# Interface edits in an antibody Fv against the KH-like domain of Der

One helical lysine stood out on the target, the KH-like domain of the GTPase Der from Orientia tsutsugamushi. The starting antibody Fv met it with both chains, through packing, a hydrogen bond and a salt bridge. All structures and binding effects were computed, not measured, and may be mistaken.

Target sequence: KRVTTGTLNQWLAKAMSNSPLPFQSHGKRVKIKYCTQTKARPPTIKLFCNNIESIDESYKRYLINNFKLNFDIAAGVPVRLSFVKGK

Starting design: VH: QVQLVQSGAEVKKPGSSVKVSCKASGYTFTNSAISWVRQAPGQGLEYLGIIGPYYGYTNYNEKFKGRVTITADKSTSTAYMELSSLRSEDTAVYYCARVTGPLVKGSTGFDVWGQGTMVTVSS VL: DVVMTQSPLSLPVTLGQPASISCRSSQSLLTYYGLTFLYWFQQRPGQSPRRLIYEVSNRDSGVPDRFSGSGSGTDFTLKISRVEAEDVGVYYCMQTTQGPPTFGQGTKLEIK

In silico complex, binder last:
């Protein structure tokens, strides 16, 4: 399934608002700025962050689960998140 | 229908710990995070932390670093907040609040609150 | 942390008259795609907070249409077009755009 970039980023912003990620790495908060879907099979989401080393695995699983529930994707379907340092 | 019911009031001595429970009903417990917020008498609201849906990730306000622990028991649909090394300034009403359900196309934020639990810390 | 500043802190109002509460943030609450996570809660005497407004201007289910929210960036307002006796209580703004969530000090609304 393919989700438009606008819808995807509204999802991301709301998912993070409901479960804040106040990570502090090297004295700076980790921020996920925006995302894009790079593949549809399996759904693969690239997330652009100011710092990629500090994101907890349980938070990553939260984002995947929330994505699946929000876009009606079955629990057994893989969804991949790729965190990259970006502008 | 959605309800969060908290444990009863507690009186504690400085240096001890308190554990407040928050039992959820009317929705699928693992689909929404639970946050904890406190309110000292005559004061405003202060965020303590959150426990995430299903996988149990936690995040705490740095102000309470090392003193607050938030847990959940999926089998009883109950979240817990434990505050240790209590001081008189920890006297407050402690609330749990549901963070809006898993579908984000609607609302966000703390949509349902528990009734509050008064914790009094006095010597 | 983002500091949320409410004014006034005490708001006596005559029944049937409008009321307005200001909330300012120490930093912009705008996100990358234009969303702003600013909320208003009502706490009636002896009760838990109740969400009134989410994301600046959206009324929660069951909230009367006399309540409205507006604003952007750092400057936000809650308005009650005609105050009723049941509106007595303390009103809080809250932001979640930047962690941790932070609240304003509260505005106590009372009937004079």
């Amino acid at each position: 399934k393919r989700v438009t970039t606008g819808t995807l980023n509204q999802w991301l912003a709301k998912a993070m608002s409901n479960s804040p990620l106040p990570f502090q790495s090297h004295g700076k908060r980790v921020k996920i700025k925006y995302c894009t879907q790079t593949k549809a099979r399996p759904p693969t989401i690239k997330l652009f962050c100011n710092n990629i080393e500090s994101i907890d695995e349980s938070y990553k699983r939260y984002l995947i689960n929330n994505f699946k529930l929000n876009f009606d994707i079955a629990a057994g379907v893989p969804v991949r998140l790729s965190f990259v340092k970006g502008k | 229908q959605v309800q969060l019911v908290q444990s009863g009031a507690e009186v504690k001595k400085p240096g001890s710990s308190v554990k407040v429970s928050c039992k959820a009903s009317g929705y699928t417990f693992t689909n929404s995070a639970i946050s904890w917020v406190r309110q000292a008498p005559g004061q405003g609201l202060e965020y303590l932390g959150i426990i995430g849906p299903y996988y149990g990730y936690t995040n705490y306000n740095e102000k309470f670093k090392g003193r607050v622990t938030i847990t959940a028991d999926k089998s009883t649909s109950t979240a817990y907040m434990e505050l240790s090394s209590l001081r008189s300034e920890d006297t407050a009403v402690y609330y749990c609040a549901r963070v809006t359900g898993p579908l984000v196309k609607g609302s966000t934020g703390f949509d349902v609150w528990g009734q509050g639990t008064m914790v009094t810390v006095s010597s | 942390d983002v500091v949320m500043t409410q004014s006034p802190l005490s708001l006596p109002v005559t029944l049937g008259q409008p009321a307005s509460i200001s909330c300012r943030s120490s930093q912009s609450l705008l996100t990358y795609y234009g969303l702003t996570f600013l909320y208003w809660f009502q706490q009636r005497p002896g009760q838990s907070p109740r969400r009134l407004i989410y994301e600046v201007s959206n009324r929660d289910s069951g909230v009367p249409d006399r309540f409205s929210g507006s604003g952007s960036g750092t400057d936000f307002t809650l308005k009650i077009s005609r105050v009723e006796a049941e509106d007595v209580g303390v009103y809080y703004c809250m932001q979640t755009t930047q962690g941790p969530p932070t609240f304003g000090q509260g505005t106590k609304l009372e009937i004079k």

Binder residues carry H: (heavy chain) or L: (light chain), and target residues have no prefix. Numbering is sequential along each chain. Each trial was made on and compared with the working design, the best so far.

Trial 1. H:Val99Asn and L:Leu35Asp replaced a CDR-H3 valine lying against Asn18 and a CDR-L1 leucine lying against Gln10 and Lys14. Were these edits made, recognition was predicted to deteriorate sharply, and neither was kept. No reliable complex emerged. Both positions may need nonpolar packing, even beside a lysine.

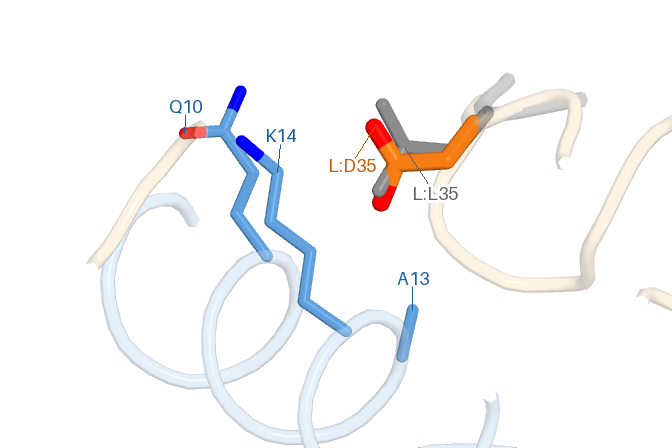
L:Leu35Asp near Gln10, Ala13 and Lys14, with the old side chain gray, the new one orange and target residues blue. Dashes in these pictures mark polar contacts in a single prediction; the description keeps to bonds found in a majority of the models.

Trial 2. H:Tyr55Gly removed a CDR-H2 ring touching Arg61, and H:Thr108Leu enlarged a CDR-H3 residue touching Lys14 and Asn18. There was reason to expect much weaker binding, so both were dropped. The binder could not be placed with confidence, perhaps through lost ring packing or crowding by leucine.

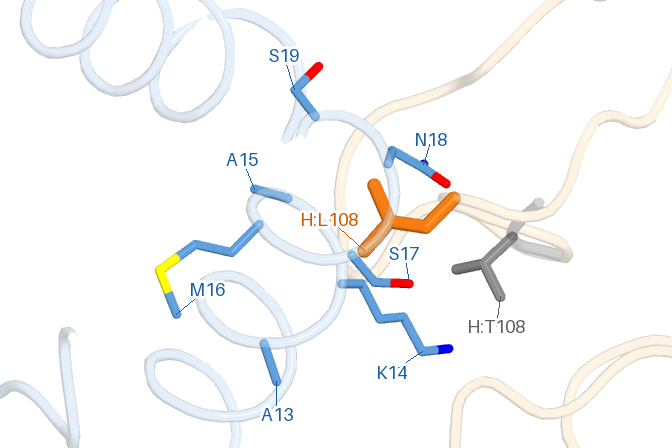
H:Thr108Leu beside the target stretch from Ala13 to Ser19.

Trial 3. H:Tyr57Met replaced a CDR-H2 tyrosine that hydrogen-bonded to Ser19 and rested on Ser58, Tyr59 and Tyr62, while L:Thr96Gln lengthened a CDR-L3 residue bonded to Ser17. With these edits, modelled binding weakened greatly, and they were discarded. The complex was uncertain, but flexible side chains may have reproduced neither contact well.

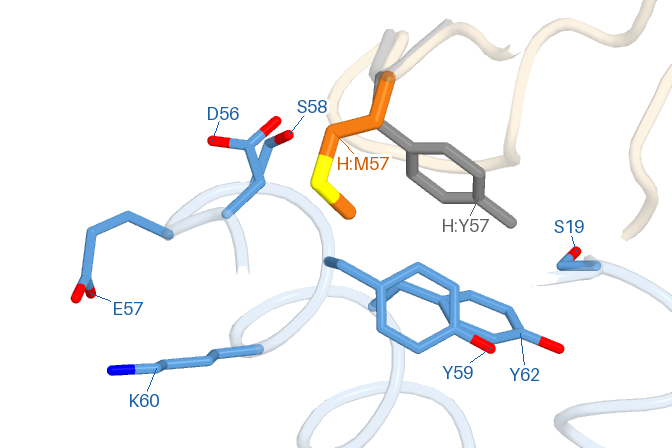
H:Tyr57Met with Ser19, Ser58, Tyr59 and Tyr62.

Trial 4. H:Tyr55Asp, H:Thr108Gly and H:Gly109Lys altered the ring on Arg61, the threonine on Lys14 and Asn18, and a glycine whose backbone bonded to Asn18. The edits were classified computationally as strongly affinity-reducing and set aside. No dependable structure resulted. Lysine may not have fitted where the backbone approached the target closely.

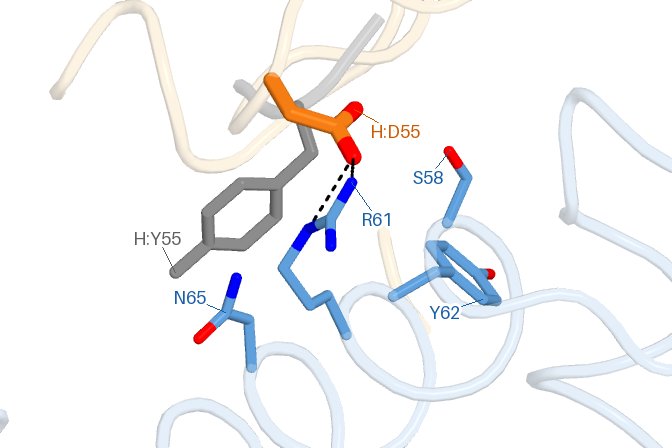
H:Tyr55Asp with Ser58, Arg61, Tyr62 and Asn65.

Trial 5. H:Val104Ala shortened a CDR-H3 residue that touched Trp11 and Lys14 and bonded through its backbone to Lys14 and Asn70. L:Leu35Thr changed the leucine on Gln10 and Lys14. The variant was predicted to bind far less tightly than the working design, which stood. Its contacts were unresolved, though both edits plausibly reduced hydrophobic cover around Lys14.

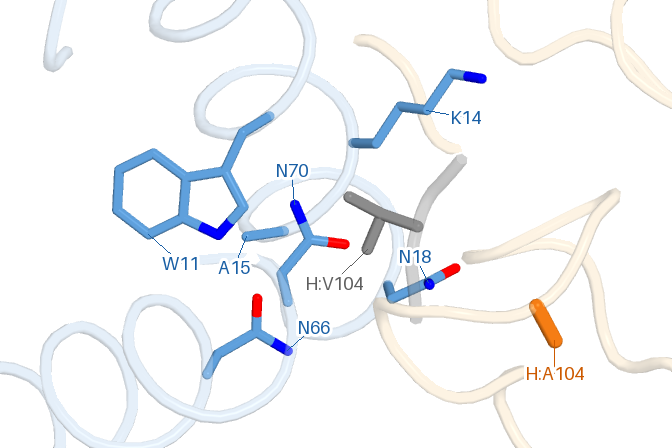
H:Val104Ala with Trp11, Lys14 and Asn70.

Trial 6. L:Phe37Tyr, L:Glu55Tyr and L:Gly99Trp changed, respectively, a ring over Ala13, Lys14 and Ser17, the salt-bridge partner of Lys14, and a glycine bonded to Arg29. Following these edits, the binder was expected to bind much less tightly, and none was retained. No trustworthy pose was found. Lost charge pairing and added bulk were both possible causes.

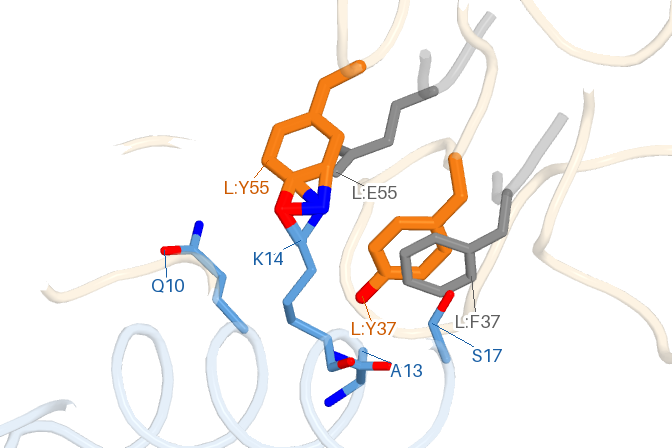
L:Phe37Tyr and L:Glu55Tyr with Gln10, Ala13, Lys14 and Ser17.

Trial 7. H:Tyr55Gly and H:Tyr57Ala stripped the rings facing Ser19 and the helix from Ser58 to Tyr62, while H:Thr108Asn changed the threonine on Lys14 and Asn18. Were these edits made, predicted recognition would deteriorate, so they were dropped. H:Gly55 had no stable partner, H:Ala57 touched Pro22, and H:Asn108 bonded to Ser17 and touched Asn18. Light-chain contacts with Tyr34, Ser17 and Arg29 were lost. New packing by neighboring CDR-H2 residues probably compensated only partly.

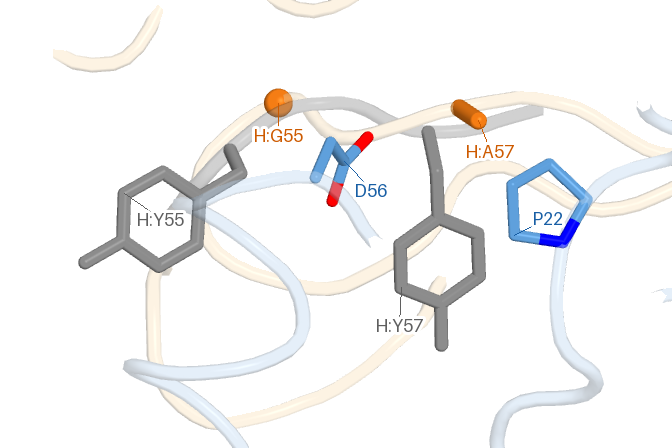
H:Tyr57Ala and H:Tyr55Gly with Pro22 and Asp56.

Trial 8. H:Leu103Asp replaced a CDR-H3 leucine against Asn70, and H:Thr108Gly removed the side chain on Lys14 and Asn18. The prediction classed the pair as strongly affinity-reducing, and it was rejected. Without a reliable complex, the cost of burying a charge or loosening the loop remained conjecture.

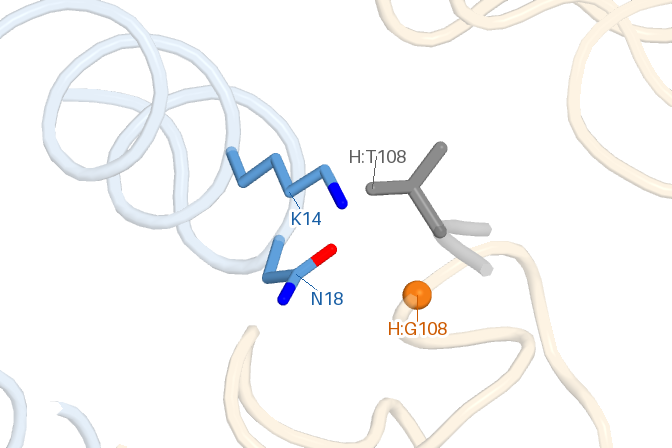
H:Thr108Gly with Lys14 and Asn18.

Trial 9. H:Gly101Phe, H:Leu103Thr and L:Pro100Leu changed a CDR-H3 glycine grazing Asn18, the leucine on Asn70, and a CDR-L3 proline grazing Arg29. The variant was computed to bind more tightly and became the working design. H:Phe101 packed against Asn66 and Leu69, H:Thr103 still touched Asn70, and L:Leu100 only brushed Pro20 and Arg29. Nearby, L:Thr96 now bonded to the Ser17 backbone, and L:Gly99 lost its bond to Arg29. The new aromatic packing was a plausible cause, although no edit was tested alone.

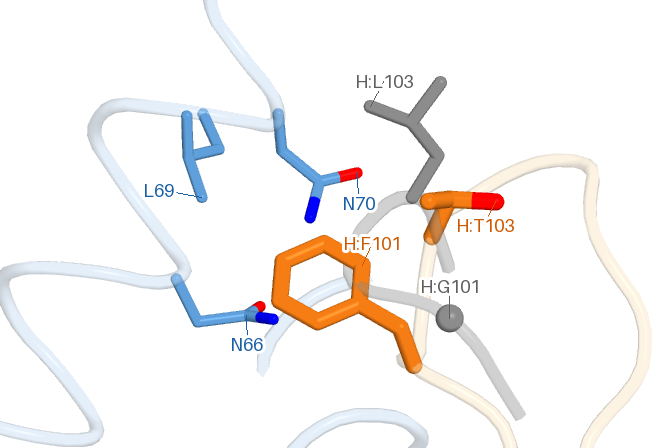
H:Leu103Thr and H:Gly101Phe with Asn66, Leu69 and Asn70.

Trial 10. H:Tyr57Val replaced the ring between Ser19 and the Ser58 helix, H:Asn59Leu a residue then touching Pro22 and bonded to Arg29, and L:Leu100Trp the leucine brushing Pro20 and Arg29. Following these edits, much looser binding was predicted, and they were discarded. The binder shifted, with H:Val57 reaching only Ser58, H:Leu59 lying on Pro20 and Pro22, and H-bonding from L:Thr96 to the Ser17 backbone gone. L:Trp100 remained peripheral. The aliphatic replacements probably could not make up for the missing hydrogen bonds.

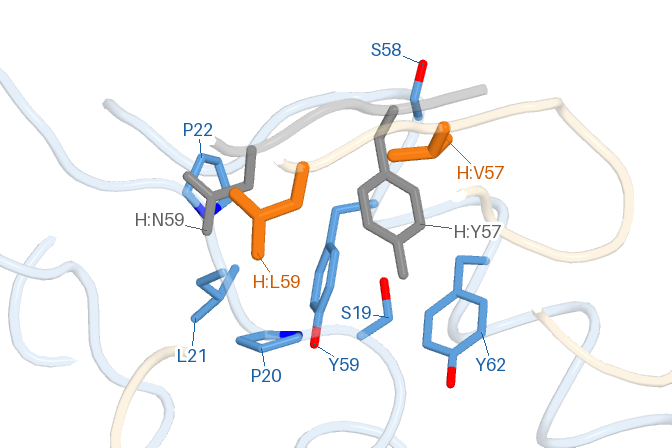
H:Tyr57Val and H:Asn59Leu with Ser19, Pro20, Pro22 and Ser58.

Trial 11. H:Ile50His and H:Phe110Asn replaced hydrophobic residues against Ser19 and Asn18, respectively. Were both made, recognition was expected to deteriorate severely, so neither was kept. The binder adopted a different pose, in which H:His50 bonded to Asp72 and H:Asn110 had no lasting contact. The original residues may have helped seat the target loop.

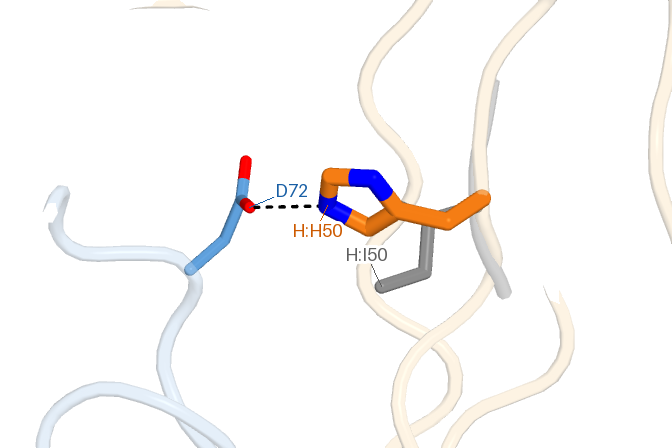
H:Ile50His with Asp72.

Trial 12. H:Tyr57Phe removed the hydroxyl of the tyrosine bonded to Ser19, H:Gly106Pro replaced a glycine whose backbone bonded to Lys14, and L:Phe37Tyr added a hydroxyl to the ring over Ala13, Lys14 and Ser17. There was reason to expect far weaker binding, and the working design stood. No credible complex was obtained. Proline may have distorted CDR-H3, or either hydroxyl change may have mattered.

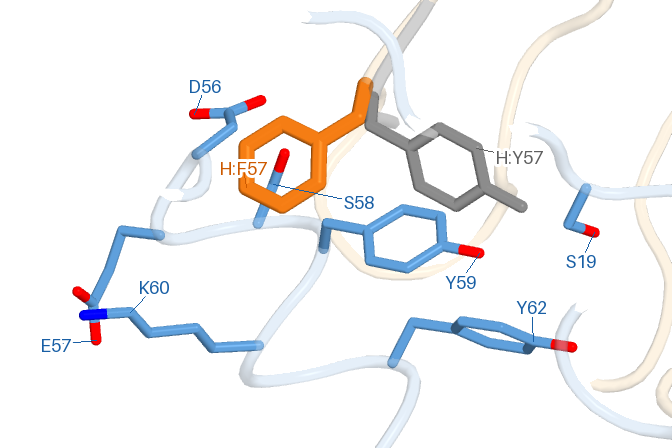
H:Tyr57Phe with Ser19, Ser58, Tyr59 and Tyr62.

Trial 13. L:Thr96Ser trimmed a residue that bonded to Ser17 and Asn18 and packed against the latter, while L:Pro101Leu replaced a proline skimming Pro20. With these edits, predicted binding weakened, and the pair was not adopted. L:Ser96 kept only the Ser17 backbone bond, and L:Leu101 made no stable contact, although L:Gln98 gained Met16 and Ile32. Losing the proline may have reshaped CDR-L3 and loosened its hold on Asn18.

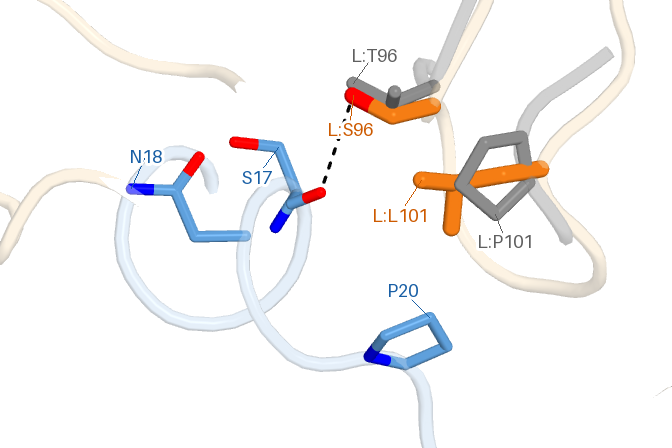
L:Thr96Ser and L:Pro101Leu with Ser17, Asn18 and Pro20.

Trial 14. H:Tyr55Met replaced the ring then on Ser58 and Arg61, and L:Phe37Thr the ring on Ala13, Lys14 and Ser17. The pair was predicted to be strongly affinity-reducing and was dropped. H:Met55 found no steady partner and L:Thr37 touched only Ser17, suggesting that these helical surfaces suited broad aromatic side chains.

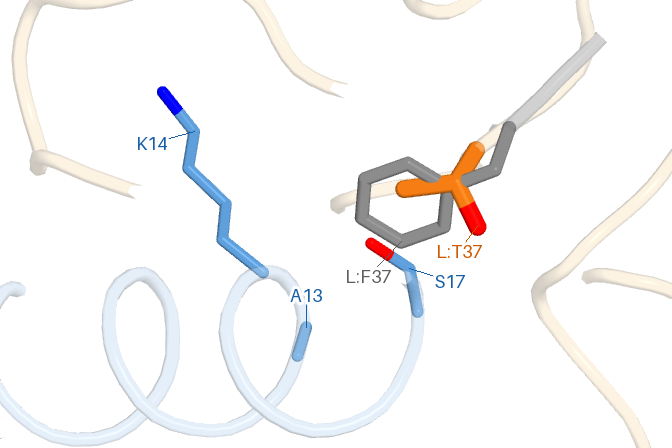
L:Phe37Thr with Ala13, Lys14 and Ser17.

Trial 15. H:Thr103Asn changed the residue against Asn70, and L:Tyr39Glu a CDR-L1 tyrosine by then only skirting Ser17 and Asn18. The modelled variant bound far less tightly than the working design and was rejected. No pose was dependable, and the modest earlier contacts did not explain so large a loss.

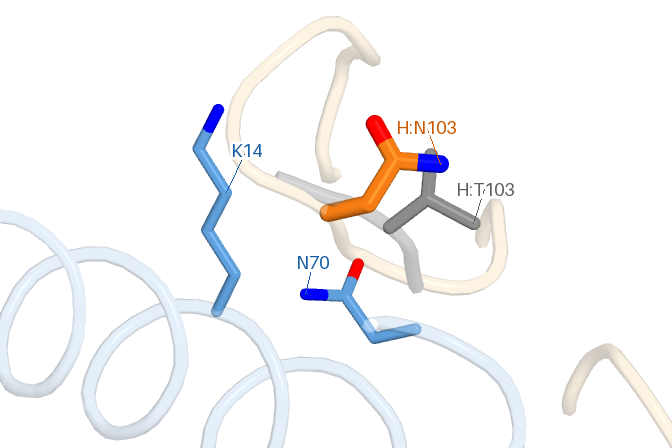
H:Thr103Asn with Lys14 and Asn70.

Trial 16. H:Gly52Lys added a side chain at a CDR-H2 position lacking stable target contact, and L:Thr96Ser trimmed the threonine on Ser17 and Asn18. Following these edits, the binder was predicted to bind more tightly, and both were carried forward. H:Lys52 bonded to Ser19 and lay against Tyr62, taking over those contacts from H:Tyr57, which now bonded to the Pro20 backbone. L:Ser96 bonded to both the backbone and side chain of Asn18. Lysine's long stem and polar tip may have bridged loop and helix. Because serine had different companion edits here and in trial 13, its own effect remained unknown.

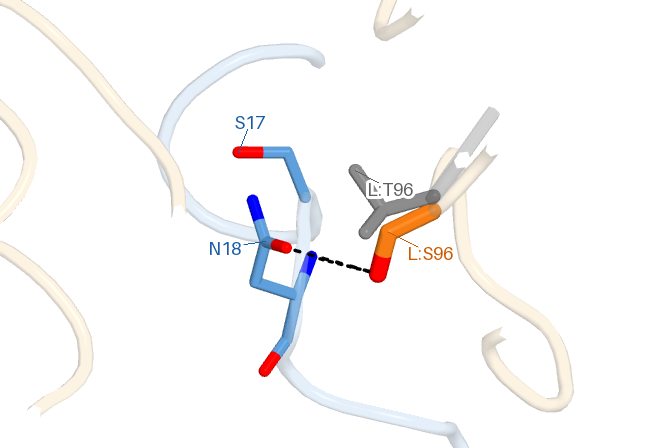
L:Thr96Ser with Ser17 and Asn18.

The best design came from trial 16 and was predicted to bind far better than the start. It carried H:Gly52Lys, H:Gly101Phe, H:Leu103Thr, L:Thr96Ser and L:Pro100Leu.

Final design: VH: QVQLVQSGAEVKKPGSSVKVSCKASGYTFTNSAISWVRQAPGQGLEYLGIIKPYYGYTNYNEKFKGRVTITADKSTSTAYMELSSLRSEDTAVYYCARVTFPTVKGSTGFDVWGQGTMVTVSS VL: DVVMTQSPLSLPVTLGQPASISCRSSQSLLTYYGLTFLYWFQQRPGQSPRRLIYEVSNRDSGVPDRFSGSGSGTDFTLKISRVEAEDVGVYYCMQSTQGLPTFGQGTKLEIK

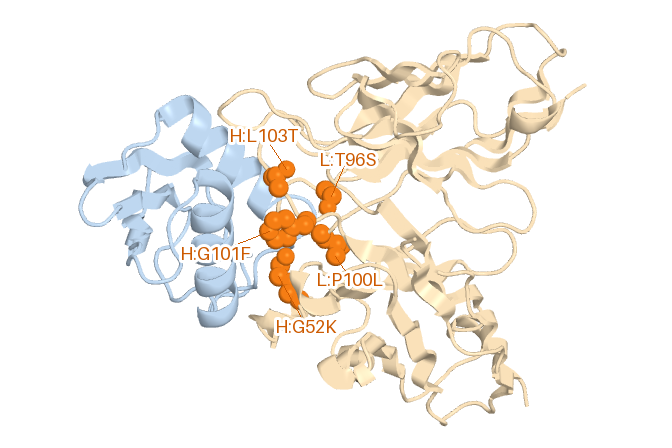
The final complex, with the target pale blue, the binder pale orange and side chains that differ from the start as orange spheres.

The predictions favored a binder that surrounded Lys14 and its helix with nonpolar side chains (L:Leu35, L:Phe37, H:Val104) and paired its charge with L:Glu55. At Asn18, they favored hydrogen bonding from a small hydroxyl residue at L:96 and from L:Tyr39, backed by packing from H:Phe110. Along the helix from Ser58 to Leu69, they favored aromatic rings at H:55, H:57 and H:101, with H:Lys52 reaching across to Ser19 and polar H:Asn59 holding Arg29.

The predictions disfavored variants that removed those tyrosines, made hydrophobic contacts polar, broke the Lys14 salt bridge, or altered H:Gly106, H:Thr108 or H:Gly109. Since edits always came in groups, each preference for a single position remained an inference.